Designing a minibinder for a Streptomyces NIPSNAP family protein

An exposed strand edge offers backbone hydrogen bonds that water can satisfy as readily as a protein can. A binder has to replace that water while also suiting the oily and charged side chains nearby. This is the problem posed by a NIPSNAP family containing protein from Streptomyces, where such a strand lies beside a helical surface.

The target sequence: MLYLGYTFEATEYAHGHLDDFWLWMEKREPWFYQDLEMVRCTMWHVETRDSALHINHYVEFDDEQALAEYRTAIAEKSADPSWEERRLQQDVWYRIIARSIHYSPPVALGFQGRG

The starting minibinder, 94 residues long: SVQNRIGSIFYRMIYIIDAILKGVSEEEIEELQDLLRDLGMGDDILVEREEEDGETVYHIYAVFDKNEYDEESMKSFRRVLTELIRFARRIKSR

Folding the sequences together gives this model.
Amino acid sequence: MLYLGYTFEATEYAHGHLDDFWLWMEKREPWFYQDLEMVRCTMWHVETRDSALHINHYVEFDDEQALAEYRTAIAEKSADPSWEERRLQQDVWYRIIARSIHYSPPVALGFQGRG
Amino acid sequence: SVQNRIGSIFYRMIYIIDAILKGVSEEEIEELQDLLRDLGMGDDILVEREEEDGETVYHIYAVFDKNEYDEESMKSFRRVLTELIRFARRIKSR
Repeated sequence: MLYLGYTFEATEYAHGHLDDFWLWMEKREPWFYQDLEMVRCTMWHVETRDSALHINHYVEFDDEQALAEYRTAIAEKSADPSWEERRLQQDVWYRIIARSIHYSPPVALGFQGRG
Repeated sequence: SVQNRIGSIFYRMIYIIDAILKGVSEEEIEELQDLLRDLGMGDDILVEREEEDGETVYHIYAVFDKNEYDEESMKSFRRVLTELIRFARRIKSR
């Protein structure tokens, strides 16, 4: 398994409109991942440790080839201006502040490591 | 090699709630747990008490596989997220 990770920091707007934020995320998920059959699982890890809301989003792949296919597919979708315009709606809600690649699930992903 | 695994096992959407709370009394944690149970999340929530640098820290943990949800469960999940974040921000502001 291989994981592409993002850390999102919520905007002030998102903090003031939390119920709308969760609804937007729920609607975004099937649209964004539509036809991305190399994606095995998506994970939304919502954290409250800092003063700003952070969300760690993980995308699970079988291997590096699946990740490469994913990156190509996203690049192709981004070339469509209407798809890119909708993707940029995320700027209302969060900013990407970190990216990572994991070659095994961290012990903290899911409850396998927390008992 | 993995191109033909479409629908092989399953596509999963997993939501993980991980609240890390400091400076919270046991009574306040119990009140939070009662609120989350009232919102329909009691059986799916793990609360762990930890010591970090001489300070008591509470982890509040929940895992939801969206493939097992219905509309009512998703409403409860969104309410839990909102109330948990509001609680955490209130604690940090005092």

The binder's first strand pairs with the target from Arg40 to Thr48, and its second helix lies against target Leu18, Asp19 and Trp22. Every structure and binding outcome here comes from computation rather than experiment. Each round mutates the parent sequence, meaning the best binder so far.

1. How does a variant with Asp18 to Gly and Arg78 to Tyr bind compared with the parent sequence? It is predicted to bind more weakly, so neither mutation is kept. Gly18 retains the backbone pairing but loses aspartate's hydrogen bond to target His45 and salt bridge to target Arg114. Tyr78 replaces a salt bridge to target Glu26 with a hydrogen bond, and the binder shifts. Lost charge pairing or glycine's flexibility could be responsible.

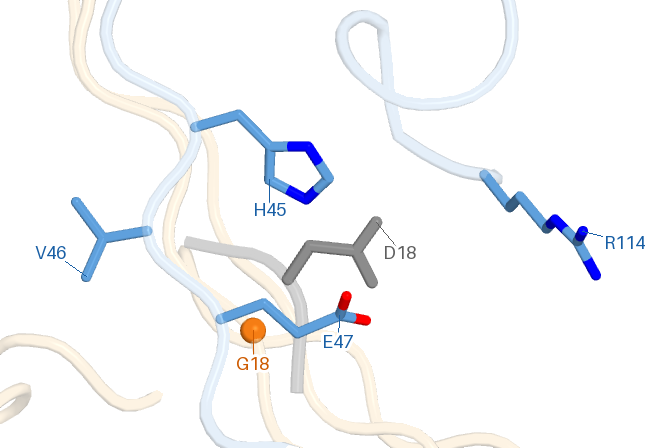
Asp18 to Gly near target His45, Val46, Glu47 and Arg114, with the old side chain gray, the new residue orange and the target's residues blue. Each close-up shows one of several predicted models, with close polar atoms joined by dashes; the text counts only contacts that most of the models share.

2. If we swap in Ile85 to Glu and Lys92 to Gln, does the binder hold on any differently? Yes, it is predicted to hold on better, and both mutations enter the parent sequence. Glu85 still rests against target Leu18 and Leu53 but leaves Trp22. Gln92 keeps a hydrogen bond to the target backbone at Asp50, giving up those at Thr48 and Arg49. These losses do not explain the gain, and neither mutation can take sole credit.

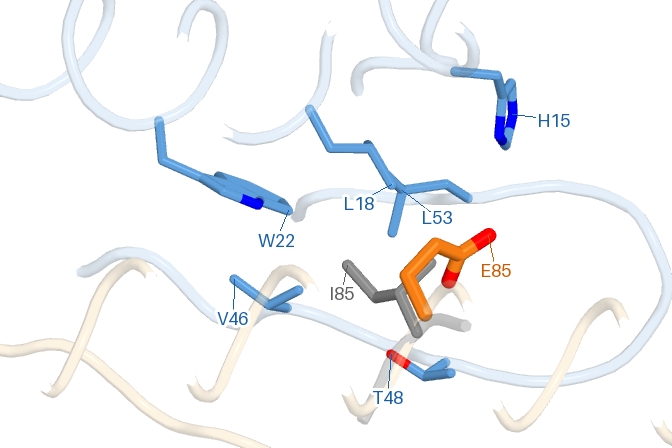
Ile85 to Glu among target His15, Leu18, Trp22, Val46, Thr48 and Leu53.

3. Might Arg12 to Leu with Ile16 to Leu make the binder bind more poorly? Yes, much poorer binding is expected, and the pair is dropped. Leu12 loses the backbone bond to target Arg40. Leu16 preserves isoleucine's contacts and adds target Met43. Isoleucine branches close to the backbone and generally favors strands more than leucine does, which may matter, but the cost could lie at either position.

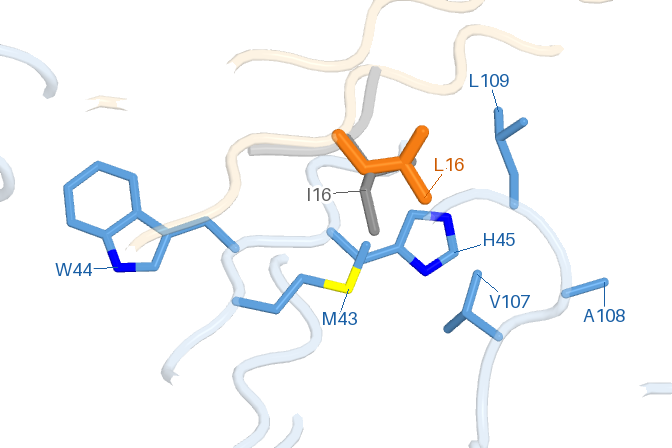
Ile16 to Leu near target Met43, Trp44, His45 and Val107.

4. What happens when the binder carries Ser8 to Val and Glu85 to Ile? Predicted binding deteriorates, so the parent sequence stands. Where serine had no lasting contact, Val8 pairs with the backbone of target His45 and touches Val46. Ile85 trades target Leu18 and Leu53 for Trp22 and Val46. The binder shifts, and its Asp18 loses a backbone bond to target Thr48, so the new contacts may come at the expense of the existing fit.

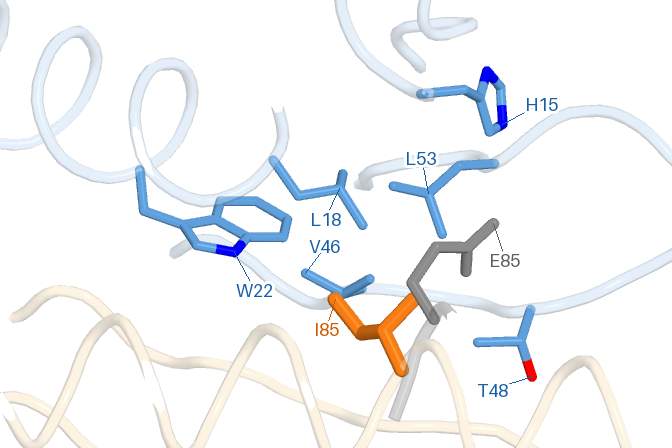
Glu85 to Ile among target Leu18, Trp22, Val46 and Leu53.

5. Is His59 to Phe a neutral change for binding? No, it is computed to be detrimental and is not kept. His59, on the binder's third strand, has no stable target contact in this parent sequence, and Phe59 only grazes target Arg114. Histidine does hydrogen-bond to that arginine in the starting design, so phenylalanine may remove an intermittent polar interaction.

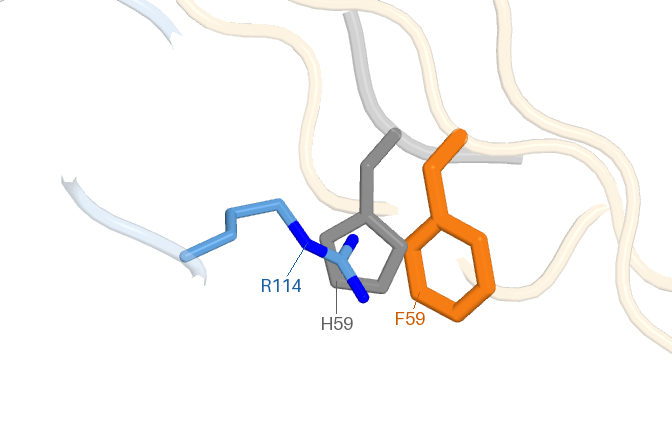
His59 to Phe beside target Arg114.

6. How does binding compare after Tyr11 to Asp and Arg12 to Lys? It is modelled as weaker, and the parent sequence stays. Tyr11, in the loop before the binder's first strand, hydrogen-bonds to target Glu29 and lies against Thr42, whereas Asp11 merely brushes target Arg40. Lys12 keeps the positive charge but loses the backbone bond to target Arg40 and the contact with Cys41. The binder shifts, suggesting that this end of the strand is less well anchored.

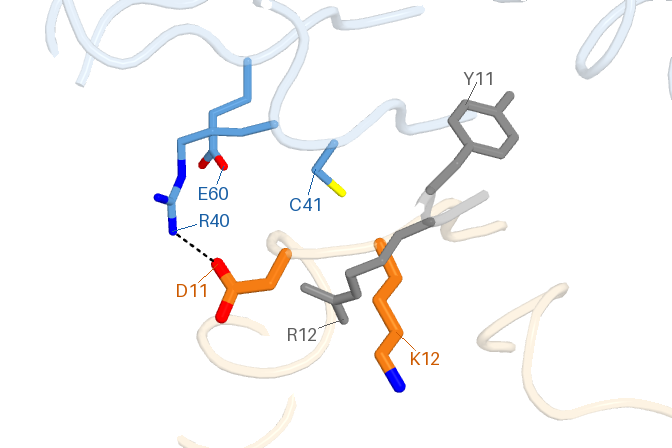
Tyr11 to Asp and Arg12 to Lys near target Arg40, Cys41 and Glu60, with the old binder overlaid on the new pose.

7. Does the binder hold on differently with Tyr11 to Asp and Arg79 to Phe? Yes, its predicted hold loosens, and both are discarded. Asp11 gives up tyrosine's contacts with target Glu29 and Thr42, while Phe79 forfeits the helix's salt bridge to target Asp19. Neither finds a lasting partner, and the binder moves. A new salt bridge from binder Glu52 to target Arg49 apparently fails to compensate.

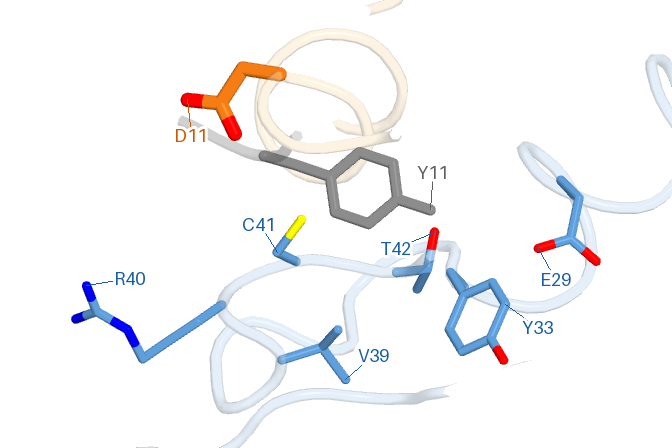
Tyr11 to Asp near target Glu29, Tyr33, Val39, Arg40 and Thr42.

8. Might Arg5 to Glu be expected to weaken binding? No, predicted binding is about the same, and the parent sequence keeps Arg5. Neither residue makes sustained contact with the target from this loop, which probably explains why even a charge reversal is tolerated.

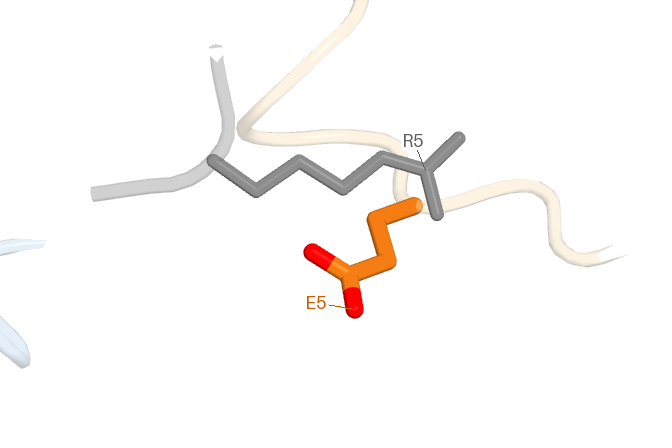
Arg5 to Glu, with the old binder overlaid on the new pose and no target residue near enough to draw.

9. What becomes of binding with Ile16 to Asn and Arg89 to Lys? It is predicted to deteriorate sharply, so neither is retained. Asn16 keeps the strand pairing and gains a hydrogen bond to the backbone of target Leu109, but leaves Val107. Lys89 loses arginine's hydrogen bond to target His15 and hardly reaches that residue. A polar amide in oily surroundings and a shorter basic side chain could each contribute.

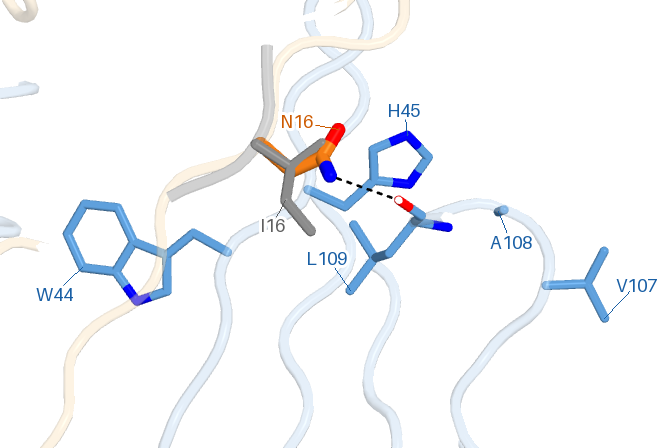
Ile16 to Asn near target Trp44, His45, Val107 and Leu109.

10. Is Met13 to Pro with Tyr61 to Phe a neutral combination? No, it is computed to be highly detrimental and is set aside. Met13 lies against target Glu29 and Trp44, while Pro13 only skims target Glu29 and Thr42. Phe61 lacks the hydroxyl that bonds to the backbone of target Ala108. Proline may also distort the binder's pairing strand, although this round cannot separate the effects.

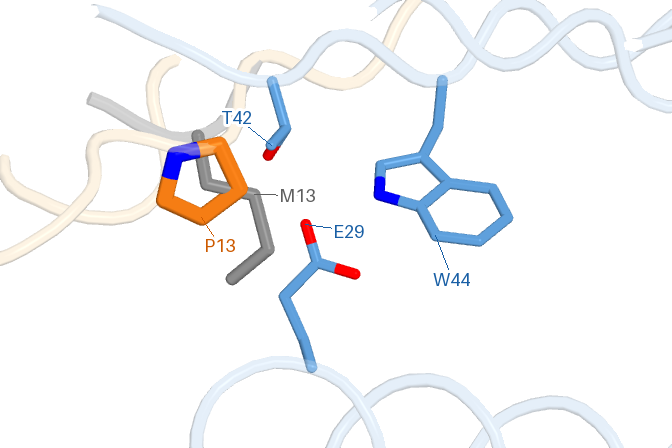
Met13 to Pro near target Glu29, Thr42 and Trp44.

11. How does the Tyr15 to Pro variant compare with the parent sequence? It is predicted to bind far more weakly, so Tyr15 stays. Tyrosine rests against target Trp44 from the middle of the pairing strand, and with proline the binder cannot be placed reliably. Proline removes the aromatic ring, lacks a backbone amide hydrogen and restricts backbone shape, so it plausibly damages both the contact and the strand.

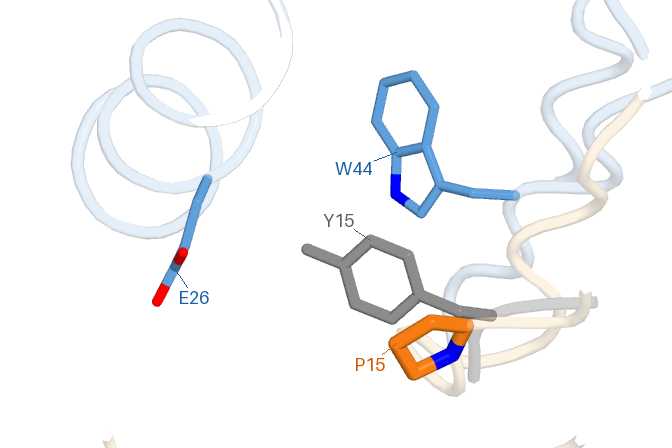
Tyr15 to Pro near target Glu26 and Trp44, with the variant overlaid on the earlier design's pose.

12. If we introduce Arg12 to Asp and Asp18 to Tyr, does the hold change? Yes, it is expected to be far weaker, and the pair is rejected. In the parent sequence these residues secure opposite ends of the strand, Arg12 at target Arg40 and Thr42, and Asp18 at target His45, Val46 and Thr48. The variant yields no dependable bound arrangement, so contacts cannot show whether charge reversal or added bulk is to blame.

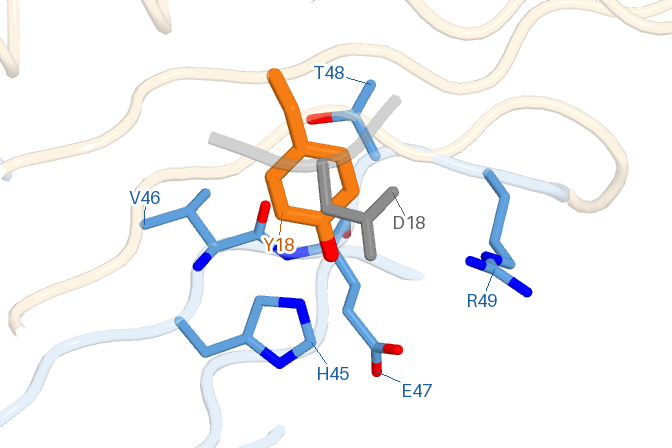
Asp18 to Tyr near target His45 through Arg49, with the variant overlaid on the earlier design's pose.

13. Might Ile14 to Tyr give poorer binding? Yes, much poorer binding is predicted, and isoleucine remains. Tyr14 keeps the backbone bonds to target Thr42 and Trp44 and touches Met43 as well as Cys41. Farther along, binder Ala19 loses contact with target Thr48. These modest changes do not explain so large a decline, though a bulky ring may fit this strand position less well than compact isoleucine.

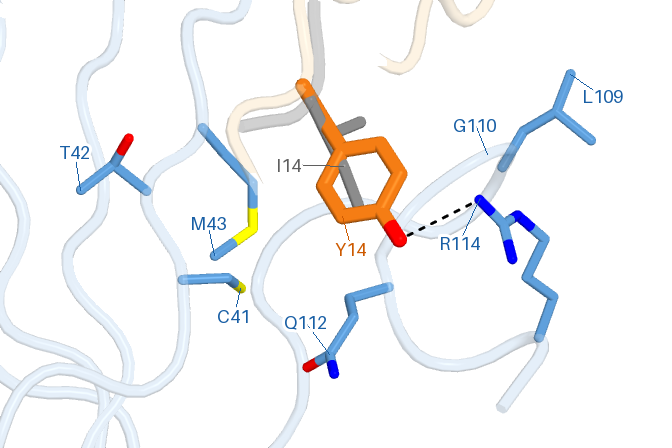
Ile14 to Tyr near target Cys41, Thr42, Met43, Leu109 and Arg114.

14. What happens to binding when the binder carries Met13 to Ile? It is predicted to improve, and Ile13 joins the parent sequence. Isoleucine stays against target Glu29 but leaves Trp44, while target Cys41 gains contact with binder Tyr11 and loses it with binder Ile14. The contacts offer no clear cause. Isoleucine's preference for strands may steady the pairing segment, which would also fit the poor result for the variant with proline here.

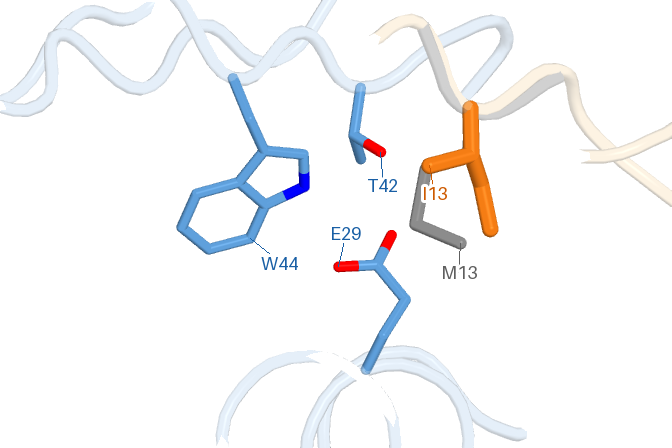
Met13 to Ile near target Glu29, Thr42 and Trp44.

15. Is Glu85 to Val neutral as far as binding goes? No, it is modelled as detrimental, so glutamate stays. Both side chains touch target Leu18 and Leu53, but in this parent sequence Glu85 also hydrogen-bonds to target Thr48. With valine that bond disappears, as does the backbone bond from binder Ile20 to the same threonine. A long side chain with a polar tip seems to suit this spot, consistent with rounds 2 and 4.

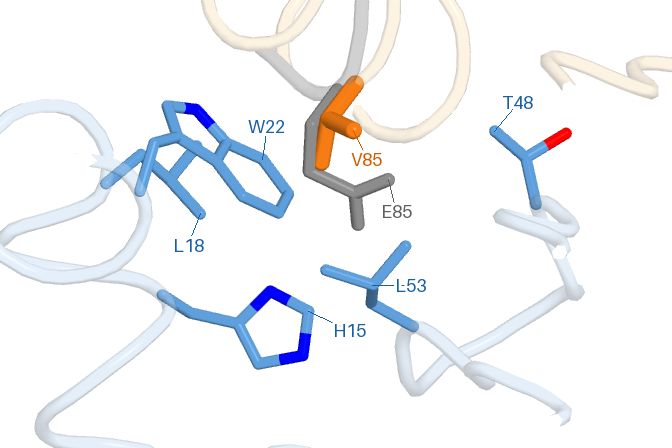
Glu85 to Val among target His15, Leu18, Trp22, Thr48 and Leu53.

16. How does the Arg12 to Tyr variant bind relative to the parent sequence? It is predicted to bind far more weakly and is not adopted. Tyr12 preserves the backbone bonds to target Arg40 and Thr42 and the contact with Cys41. Elsewhere, binder Tyr11 no longer rests against target Glu29, and binder Lys66 loses its salt bridge to target Glu26. The cost may therefore be indirect, since the mutated residue's own contacts do not explain it.

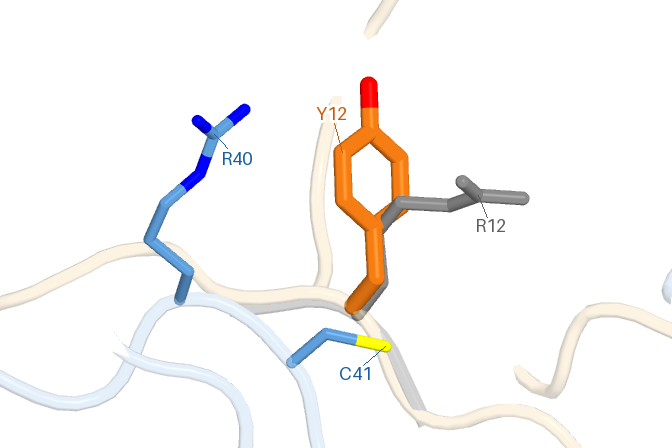
Arg12 to Tyr beside target Arg40 and Cys41.

The best design comes from round 14 and carries Met13 to Ile, Ile85 to Glu and Lys92 to Gln. It is predicted to bind far better than the start, with a confidently modelled interface.

Its sequence: SVQNRIGSIFYRIIYIIDAILKGVSEEEIEELQDLLRDLGMGDDILVEREEEDGETVYHIYAVFDKNEYDEESMKSFRRVLTELERFARRIQSR

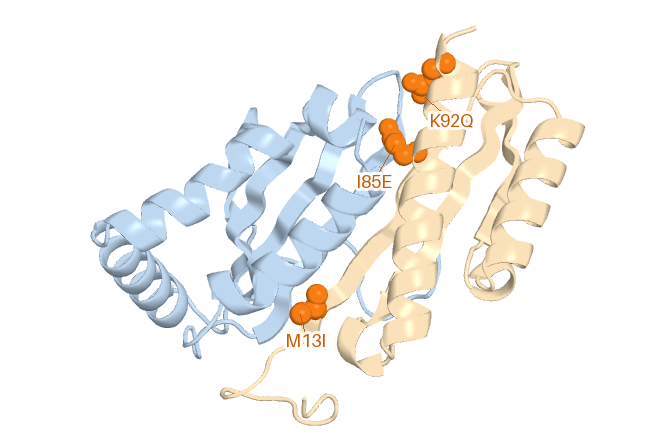
The whole final complex, with the target pale blue, the binder pale orange and the side chains that differ from the start as orange spheres.

The predictions favor a binder whose strand pairs with the target from Arg40 to Thr48, using the backbone at binder positions 12, 14, 16, 18 and 20. Along this binder segment they favor isoleucine at 13 and 14, tyrosine over proline at 15, and arginine at 12. Paired mutations give less certain support to Tyr11 against target Glu29, Ile16 against target Val107, and Asp18 bonded to target His45.

On the binder's helix, the favored residue at 85 is glutamate, which reaches past the target's leucines to Thr48. Binder Leu81 and Thr82 cover target Trp22 but remain untested. The best design also has arginines at 78, 79 and 89 facing target Glu26, Asp19 and His15, and glutamine at 92, though none is tested alone. Near target Arg114, histidine is preferred to phenylalanine at binder position 59.

The predictions argue against proline or glycine in the pairing strand, tyrosine at 12 or 14, aspartate at 11, and purely oily replacements for side chains that reach polar partners on the target.